# Fitting a nanobody to an antibiotic biosynthesis monooxygenase

The nanobody covered a surface where helices meet beta strands on an antibiotic biosynthesis monooxygenase from Actinomycetes. Phenylalanine, valine, methionine and proline made much of this patch nonpolar, with lysine and arginine adding positive charge. Every structure described here, and every gain or loss in binding, was computed rather than measured.

Target sequence: MYTFINRFTVSGDAAEFEGLLGKITEYMSRQPGFRSYKLYRSSNDPKVYVETAEWDDGGSHKQAVGRDGFRALVGPVMKLATAEPGPFELVSQQVG

Starting nanobody: EVQLVESGGGLVQAGGSLRLSCVASGIISDLFWMAWYRQPPGNERDWVATIVDDIIKYADSVKGRFTVSRDNAKNTLYLQMNSLEPEDTATYYCWDYLDQIWGQGTLVTVSS

Modelled complex:
Amino acid sequence: MYTFINRFTVSGDAAEFEGLLGKITEYMSRQPGFRSYKLYRSSNDPKVYVETAEWDDGGSHKQAVGRDGFRALVGPVMKLATAEPGPFELVSQQVG
Amino acid sequence: EVQLVESGGGLVQAGGSLRLSCVASGIISDLFWMAWYRQPPGNERDWVATIVDDIIKYADSVKGRFTVSRDNAKNTLYLQMNSLEPEDTATYYCWDYLDQIWGQGTLVTVSS
């Protein structure tokens, strides 16, 4: 299980940003090894978003982001926002 | 195996300029999504600039003074640093998003 988390700070139009991420997510959901995706917007600062994605492994994620389909979509997003991406490990989980 | 090697750091007086290089070795990288970070002594690593394809973004603290450029024929990312201030003293790192790798860093010291 490979967890990818990316924090965005949006400087452009938020609806356009969310629409572009939707296109990326639709592409990503068809790639080998994709498991799940969530996008959050900060309640305290509406310019801040956090996305989380789960993949079978880091190789699957690397292949998906390396294909032309992803590369064609990321440019427009970077015109609207900055990103702080990275992989994460699950340290603990509690379910109520 | 891809490696990133930064160079061009050194000691420079305030107001001076330096040009940092980040050379990718191993499998040819197109440097599509790259970034510069810096770590001041005793502090956390701070974002400096990002280049994705043709789009370049800068941290407010360096905007207008630093310029990122790329030479794919040499597999090299550059950071031109002008009007350097003592607060720019840090170890500078390059980062490649698609390969998920960091360079070893190059030290820049700006004296007053």
């Amino acid at each position: 299980m490979y967890t990818f988390i990316n924090r965005f700070t949006v400087s452009g139009d938020a609806a356009e940003f969310e629409g572009l991420l939707g296109k990326i997510t639709e592409y990503m959901s068809r790639q080998p090894g994709f498991r799940s995706y969530k996008l959050y917007r900060s309640s305290n600062d509406p310019k801040v978003y956090v996305e989380t994605a789960e993949w079978d492994d880091g190789g699957s994620h690397k292949q998906a982001v390396g294909r032309d389909g992803f590369r064609a979509l990321v440019g427009p997003v970077m015109k609207l926002a900055t990103a702080e991406p990275g992989p994460f490990e699950l340290v603990s989980q509690q379910v109520g | 195996e891809v490696q990133l090697v930064e160079s061009g750091g050194g000691l420079v007086q305030a107001g001076g300029s330096l040009r940092l290089s980040c050379v990718a070795s191993g499998i040819i990288s197109d440097l599509f999504w790259m970034a510069w970070y810096r770590q001041p002594p005793g502090n956390e690593r701070d974002w400096v600039a990002t280049i994705v394809d043709d789009i370049i973004k800068y941290a407010d603290s360096v905007k207008g003074r630093f310029t990122v450029s790329r030479d794919n024929a040499k597999n090299t990312l550059y950071l031109q640093m002008n009007s350097l201030e003592p607060e720019d003293t840090a170890t500078y790192y390059c980062w490649d998003y698609l390969d998920q790798i960091w360079g070893q860093g190059t030290l820049v010291t700006v004296s007053s």

Each step put one or more mutations into the current lead, meaning the best nanobody so far, and was judged against it. Mutations always belong to the nanobody, and target residues are labelled as such.

## CDR3 and CDR1 across the strands and helices

Step 1 was Y97→L + D99→E in CDR3. Y97 had rested against target F4, V65 and P85, while D99 formed a salt bridge with target K62. Once both mutations were in the sequence, predicted affinity was lower. No reliable binding pose emerged. Losing the broad aromatic ring or lengthening the acid could each have spoiled the fit.

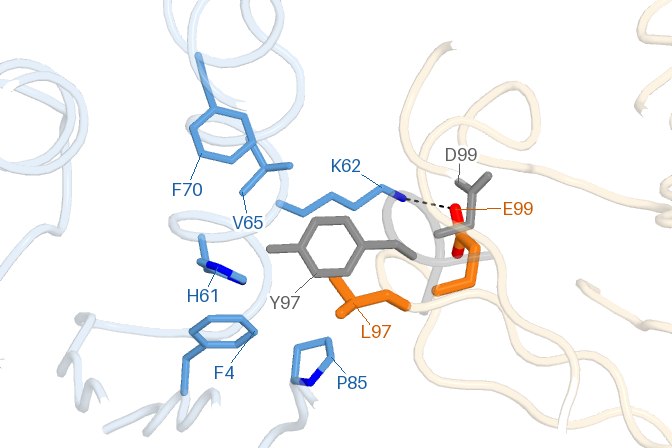
Y97→L + D99→E near target F4, K62, V65 and P85, with old side chains in gray, new ones in orange and target residues in blue. These views use one predicted model apiece and draw its polar contacts as dashes; the text follows the consensus of the predictions, so the two can differ.

Step 2 combined F32→Q + Y97→W. F32, in CDR1, had lain against target R71 and V74, and Y97 against target F4, V65 and P85. Against the current lead, the pair was predicted to make a poorer binder. Its placement was uncertain, so the effects of a polar residue at 32 and a larger ring at 97 remained unclear.

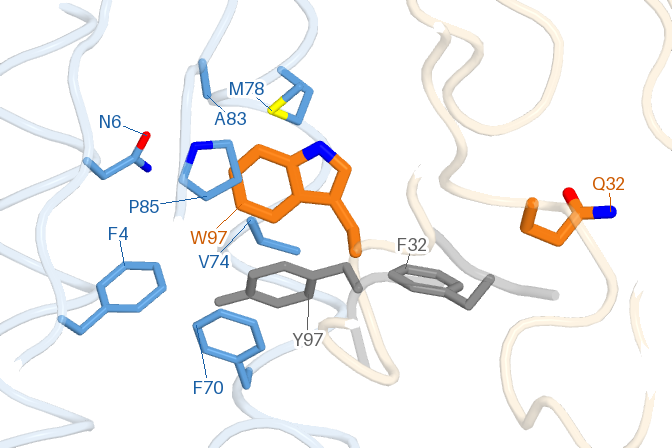
F32→Q + Y97→W with target F4, F70, V74 and P85.

Step 3 made two conservative CDR1 mutations, D30→E + F32→Y. Both old residues had met target R71, D30 through a salt bridge and F32 through packing. This variant was expected to bind more weakly than the current lead. It gave no dependable pose, even though charge and aromatic character were preserved.

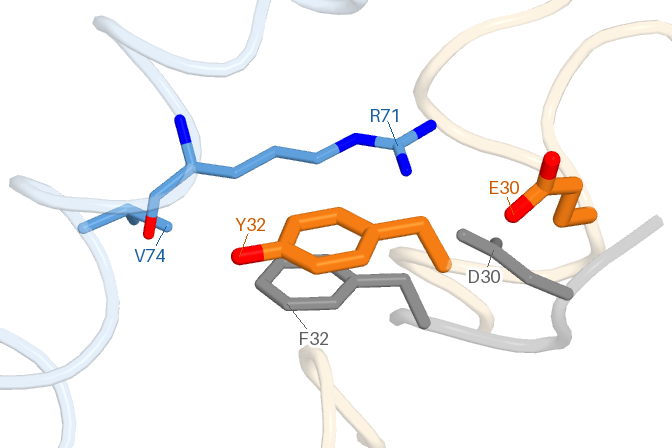
D30→E + F32→Y beside target R71 and V74.

Step 4 took F32→Y alone, adding a hydroxyl to the ring that had touched target R71 and V74. The change hurt predicted binding, and the complex could not be modelled with confidence. The hydroxyl was therefore enough to do harm, perhaps because it lacked room or a hydrogen-bonding partner.

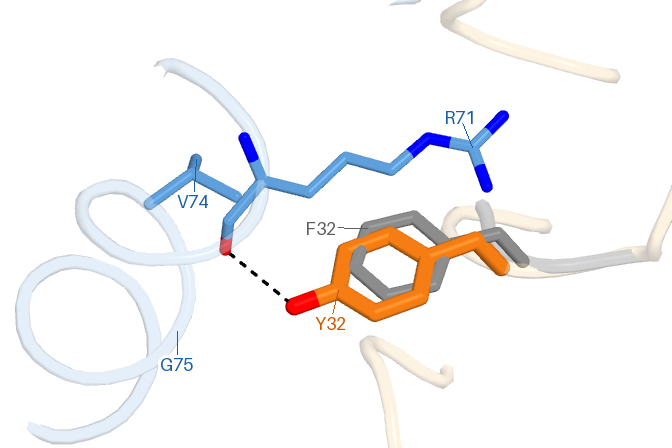
F32→Y beside target R71, V74 and G75.

Step 5 was F32→S + I55→G. F32 had covered target R71 and V74, and I55, in CDR2, had leaned on target G75 and K79. The computed effect on binding was unfavorable. No clear pose was found, plausibly because two loops gave up nonpolar surface at once.

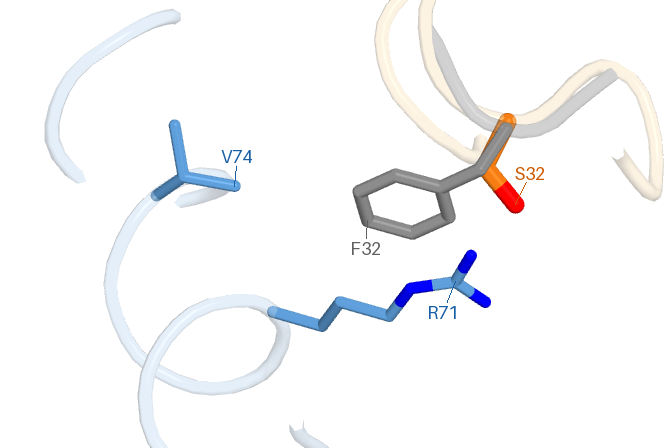
F32→S near target R71 and V74, with the variant laid onto the earlier design's pose.

Step 6, F32→A, cut the ring facing target R71 and V74 back to a methyl group. With alanine in place, modelled affinity fell and the pose was unresolved. Together with the tyrosine result, this suggested a site suited to a plain phenyl ring. The starting design remained the lead.

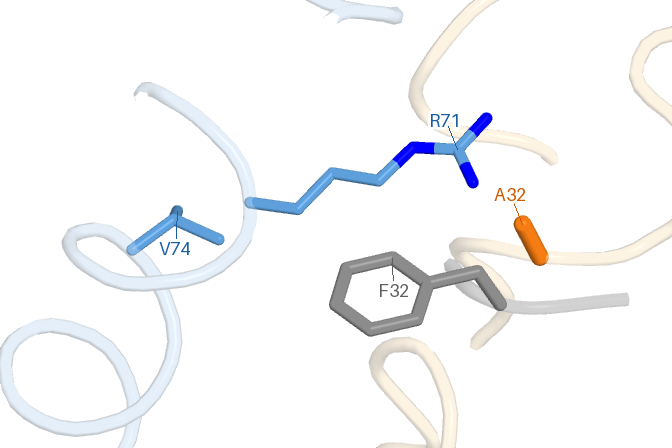
F32→A facing target R71 and V74.

## Around target K62, V65 and R71

Step 7 was L98→Q, at a CDR3 position where leucine had touched target V65. Compared with the current lead, it was predicted to give a far better binder. The glutamine hydrogen-bonded to the backbone of target K62 and to target R71. Elsewhere, nanobody W33 gained contact with target A83, and nanobody Y97 with target F70.

Glutamine is close to leucine in size, but its amide can donate and accept hydrogen bonds. It probably engaged polar groups that leucine could not, helping the nearby rings settle. This variant became the lead.

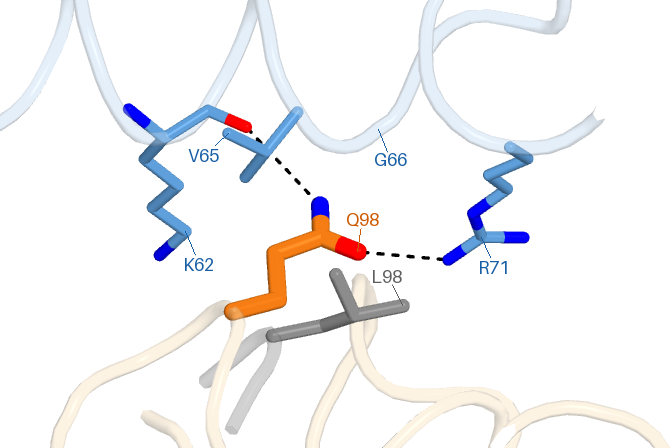
L98→Q among target K62, V65, G66 and R71.

Step 8 tried D30→T + Y97→S. D30 had paired with target R71, and Y97 by then touched target F4, V65, F70 and P85. Binding was expected to be much weaker than the current lead's. There was no trustworthy pose to inspect, but removing both a charge and a large ring probably weakened separate parts of the interface.

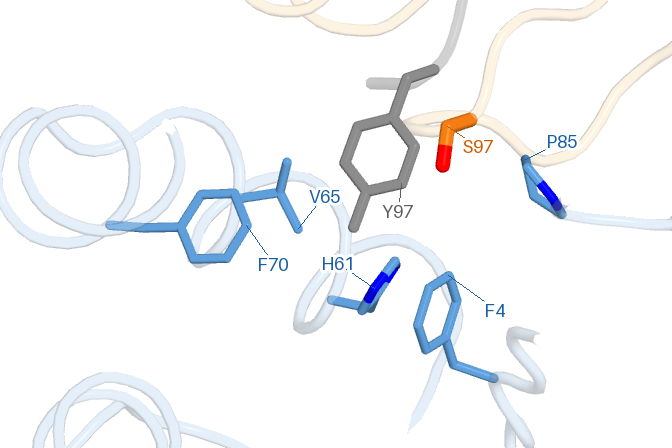
Y97→S with target F4, V65, F70 and P85.

Step 9, D30→W + F32→D, replaced the acid paired with target R71 and the ring lying on target R71 and V74. The change badly hurt predicted binding and left the placement in doubt. CDR1 still carried an acid and an aromatic residue, so their exact positions and shapes seemed to matter more than the loop's composition.

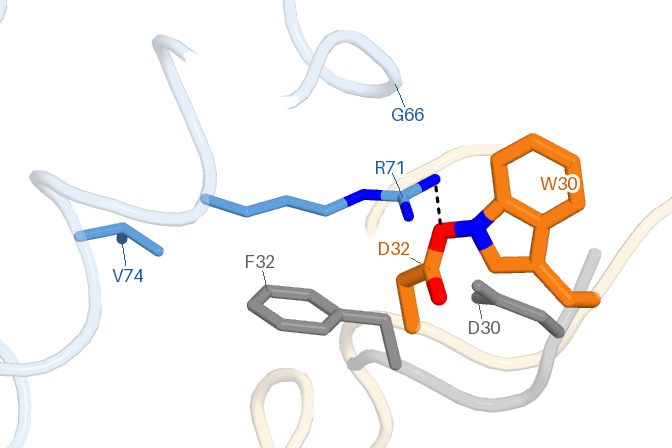
D30→W + F32→D near target G66, R71 and V74.

Step 10 was F32→M, which put a flexible nonpolar chain where the ring had met target R71 and V74. Its computed effect was strongly unfavorable. Methionine kept those neighbors and also reached target F70, while nanobody W33 lost target F70 and nanobody K57 picked up target T82. These contacts hardly explained so large a drop. Possibly the rigid ring had supported CDR1 in a way methionine could not.

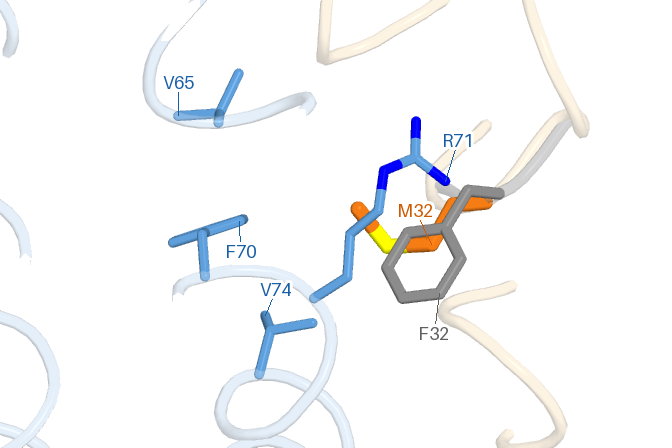
F32→M with target V65, F70, R71 and V74.

Step 11, Y97→N, replaced the ring nestled among target F4, V65, F70 and P85. Once asparagine was there, predicted affinity was lower. Of those partners it retained only target P85. Nanobody W47 and W95 gained contact with target T82 and P87 respectively, while nanobody W33 lost target A83. A short polar side chain apparently left this nonpolar cluster poorly covered.

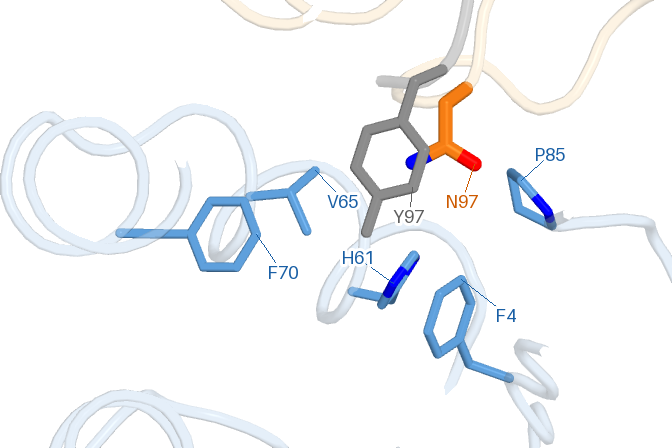
Y97→N with target F4, H61, V65, F70 and P85.

Step 12 was I28→D + F32→D in CDR1. I28 had made no consistent contact, whereas F32 had pressed on target R71 and V74. Relative to the current lead, the pair was predicted to make a far poorer binder. No settled pose emerged. Extra negative charge near an arginine seemed a poor substitute for packing, although losing I28 might also have disturbed the loop.

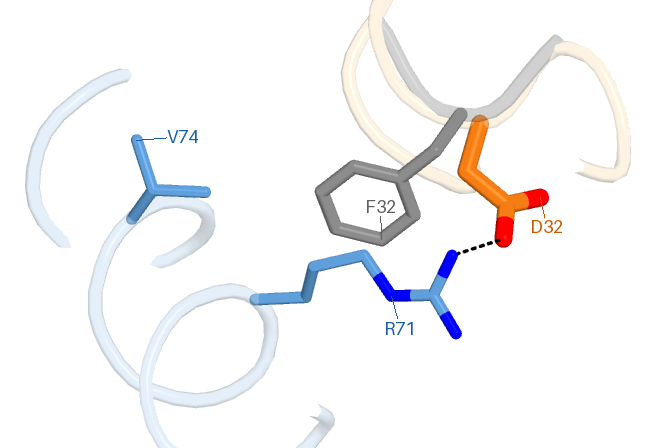
F32→D beside target R71 and V74.

## Target V74, M78 and their surroundings

Step 13 combined V52→A + Q100→L. V52, in CDR2, had sat against target V74 and M78, and Q100, in CDR3, against target P87. Expected binding was far weaker than for the current lead. A52 kept only target M78, and L100 touched target P85 in place of P87.

Nanobody Y97 also lost target F4 and V65, and nanobody W33 lost target A83, although framework W47 gained target T82. This suggested that the nanobody had shifted on the surface, with neither mutation separately to blame.

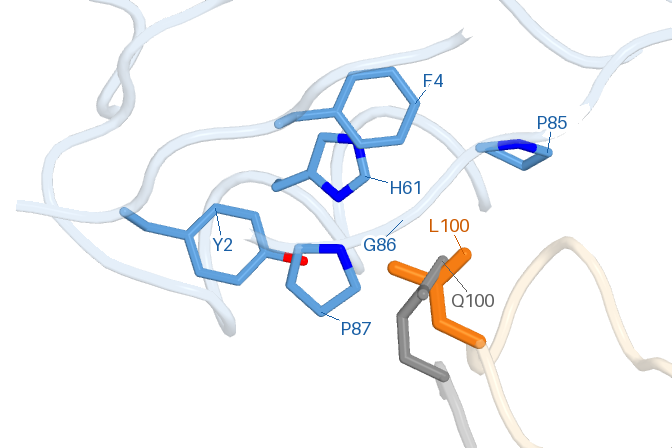
Q100→L near target Y2, F4, P85 and P87.

Step 14, V52→F, enlarged the side chain touching target V74 and M78. The change sharply reduced modelled binding. Phenylalanine kept both partners and added target G75, and nanobody Q100 reached target F4. However, nanobody F32, W33 and I55 lost target V74, A83 and M78 respectively. The ring probably made room for itself by pushing its neighbors off their sites.

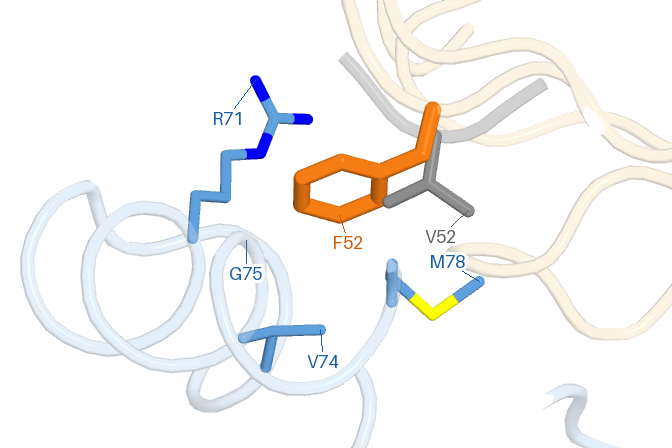
V52→F against target R71, V74, G75 and M78.

Step 15 was D30→Y + F32→A, replacing the salt-bridge partner of target R71 and the ring over target R71 and V74. The computed effect was very unfavorable, with no convincing pose. Alanine at 32 had already been harmful alone in the starting design, so this said little about tyrosine at 30. The L98→Q variant stayed the lead.

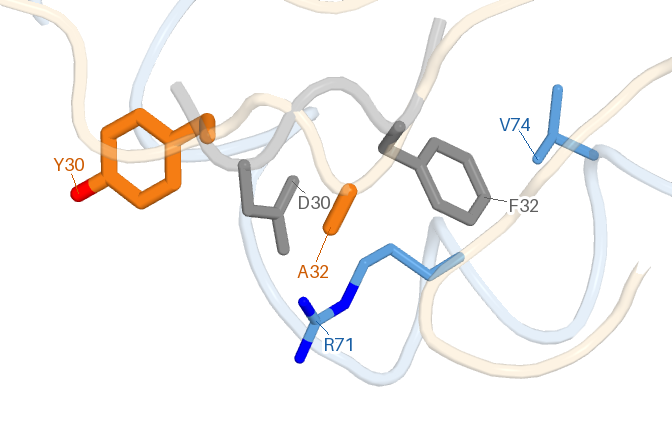
D30→Y + F32→A beside target R71 and V74.

## The target F4 and F70 cluster and nearby K62

Step 16 exchanged two aromatic residues, W33→Y + Y97→F. W33, in CDR1, had spanned target F70, V74, A83 and P85, and Y97 had touched target F4, V65, F70 and P85. With both mutations in, predicted affinity was higher. F97 kept all the tyrosine's partners, while Y33 retained only target F70 and V74.

The contacts alone did not explain the gain. Removing a hydroxyl from nonpolar surroundings at 97 may have helped, as may a smaller ring at 33, but neither was tested alone. Both were carried forward in the new lead.

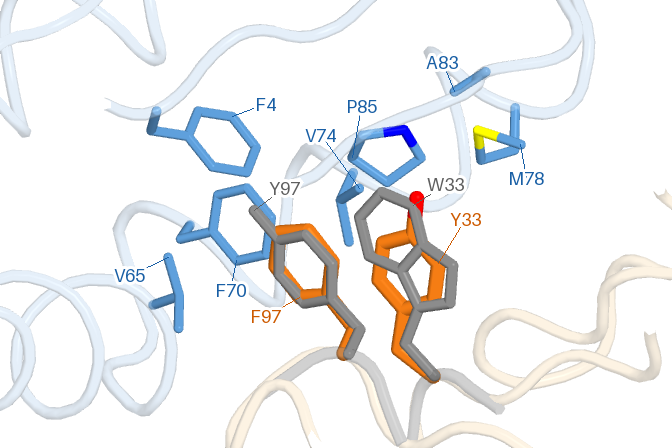
W33→Y + Y97→F among target F4, V65, F70, V74, A83 and P85.

Step 17 was F97→W + D99→Q. F97 had occupied the cluster of target F4, V65, F70 and P85, and D99 had both packed and formed a salt bridge with target K62. Against the current lead, this was predicted to leave a much poorer binder. Tryptophan added target H61 to the existing contacts, but nanobody Y33 lost target F70, and Q99 only grazed target K62. Crowding at 97, a looser hold on the lysine, or both could have been responsible.

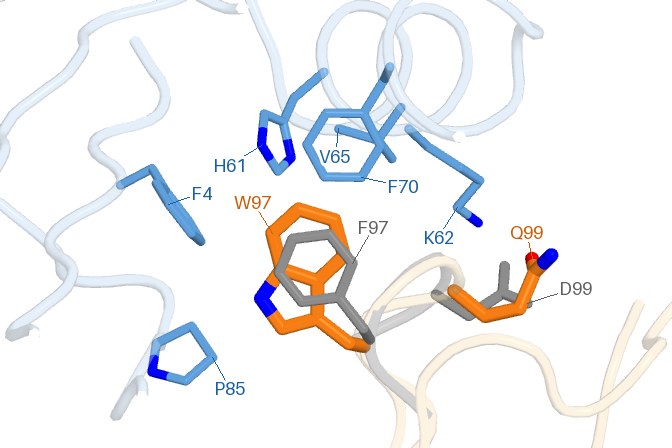
F97→W + D99→Q with target F4, H61, K62, V65 and F70.

Step 18 tried W95→T + Q98→G in CDR3. In this lead, W95 had rested on target P85, and Q98 on target K62 and V65. The variant was expected to bind far more weakly, and it could not be placed reliably. Both mutations removed packing surface, and glycine may also have made the loop too flexible.

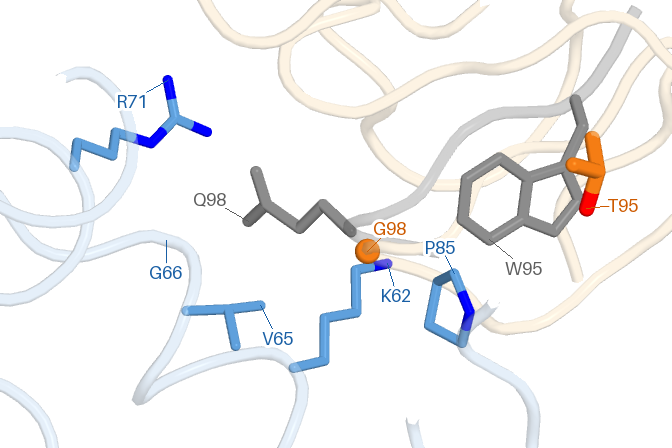
W95→T + Q98→G near target K62, V65, R71 and P85.

Step 19 was I55→V + D99→Y. I55 had lain along target G75, M78 and K79, while D99 had held target K62 through packing and a salt bridge. The change helped predicted binding, and both mutations were kept. V55 preserved the isoleucine's partners, and Y99 lay against target K62 with no salt bridge.

A ring can cover lysine's long hydrocarbon stem, and exposed salt bridges often contribute little, which may explain why the exchange was affordable. The gain could still have come from either mutation.

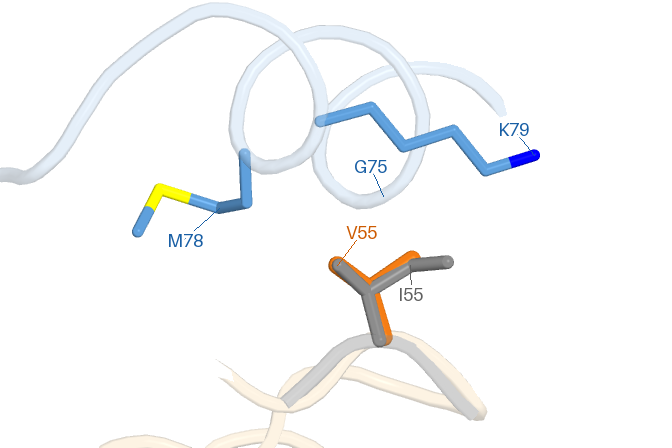
I55→V beside target G75, M78 and K79.

## The whole interface

The best design overall came from step 19 and carried W33→Y + I55→V + Y97→F + L98→Q + D99→Y. It was predicted to bind far better than the starting nanobody, and its interface was modelled with confidence.

Final nanobody: EVQLVESGGGLVQAGGSLRLSCVASGIISDLFYMAWYRQPPGNERDWVATIVDDVIKYADSVKGRFTVSRDNAKNTLYLQMNSLEPEDTATYYCWDFQYQIWGQGTLVTVSS

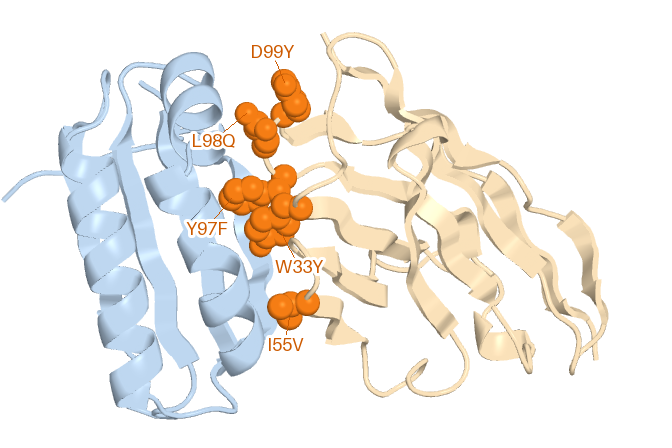
The whole final complex, with the target in pale blue, the nanobody in pale orange and side chains that differ from the start as orange spheres.

The predictions favored medium-sized aromatic rings on this target's nonpolar center. Nanobody position 32 did best as phenylalanine against target R71 and V74, with tyrosine, alanine and methionine each worse alone. Position 97 suited phenylalanine or tyrosine against target F4, V65, F70 and P85, and the preferred pairing was F97 with Y33. In CDR2, compact valines at 52 and 55 fitted around target M78.

Near the target's basic residues, the predictions favored glutamine at 98, the only gain traced to a single mutation. In the final design it hydrogen-bonded to the backbone of target K62, though its earlier bond to target R71 was absent. Nanobody D30 kept its salt bridge to that arginine but was never mutated alone, while position 99 could give up its charge for a tyrosine lying on target K62. Nanobody W47, K57, W95 and Q100 completed the interface along the target stretch from M78 to P87.

The predictions argued against replacing the phenyl ring at 32, putting a bulky ring at 52 or leaving a small polar residue at 97. They also disfavored side chains that gained a contact while their neighbors lost theirs.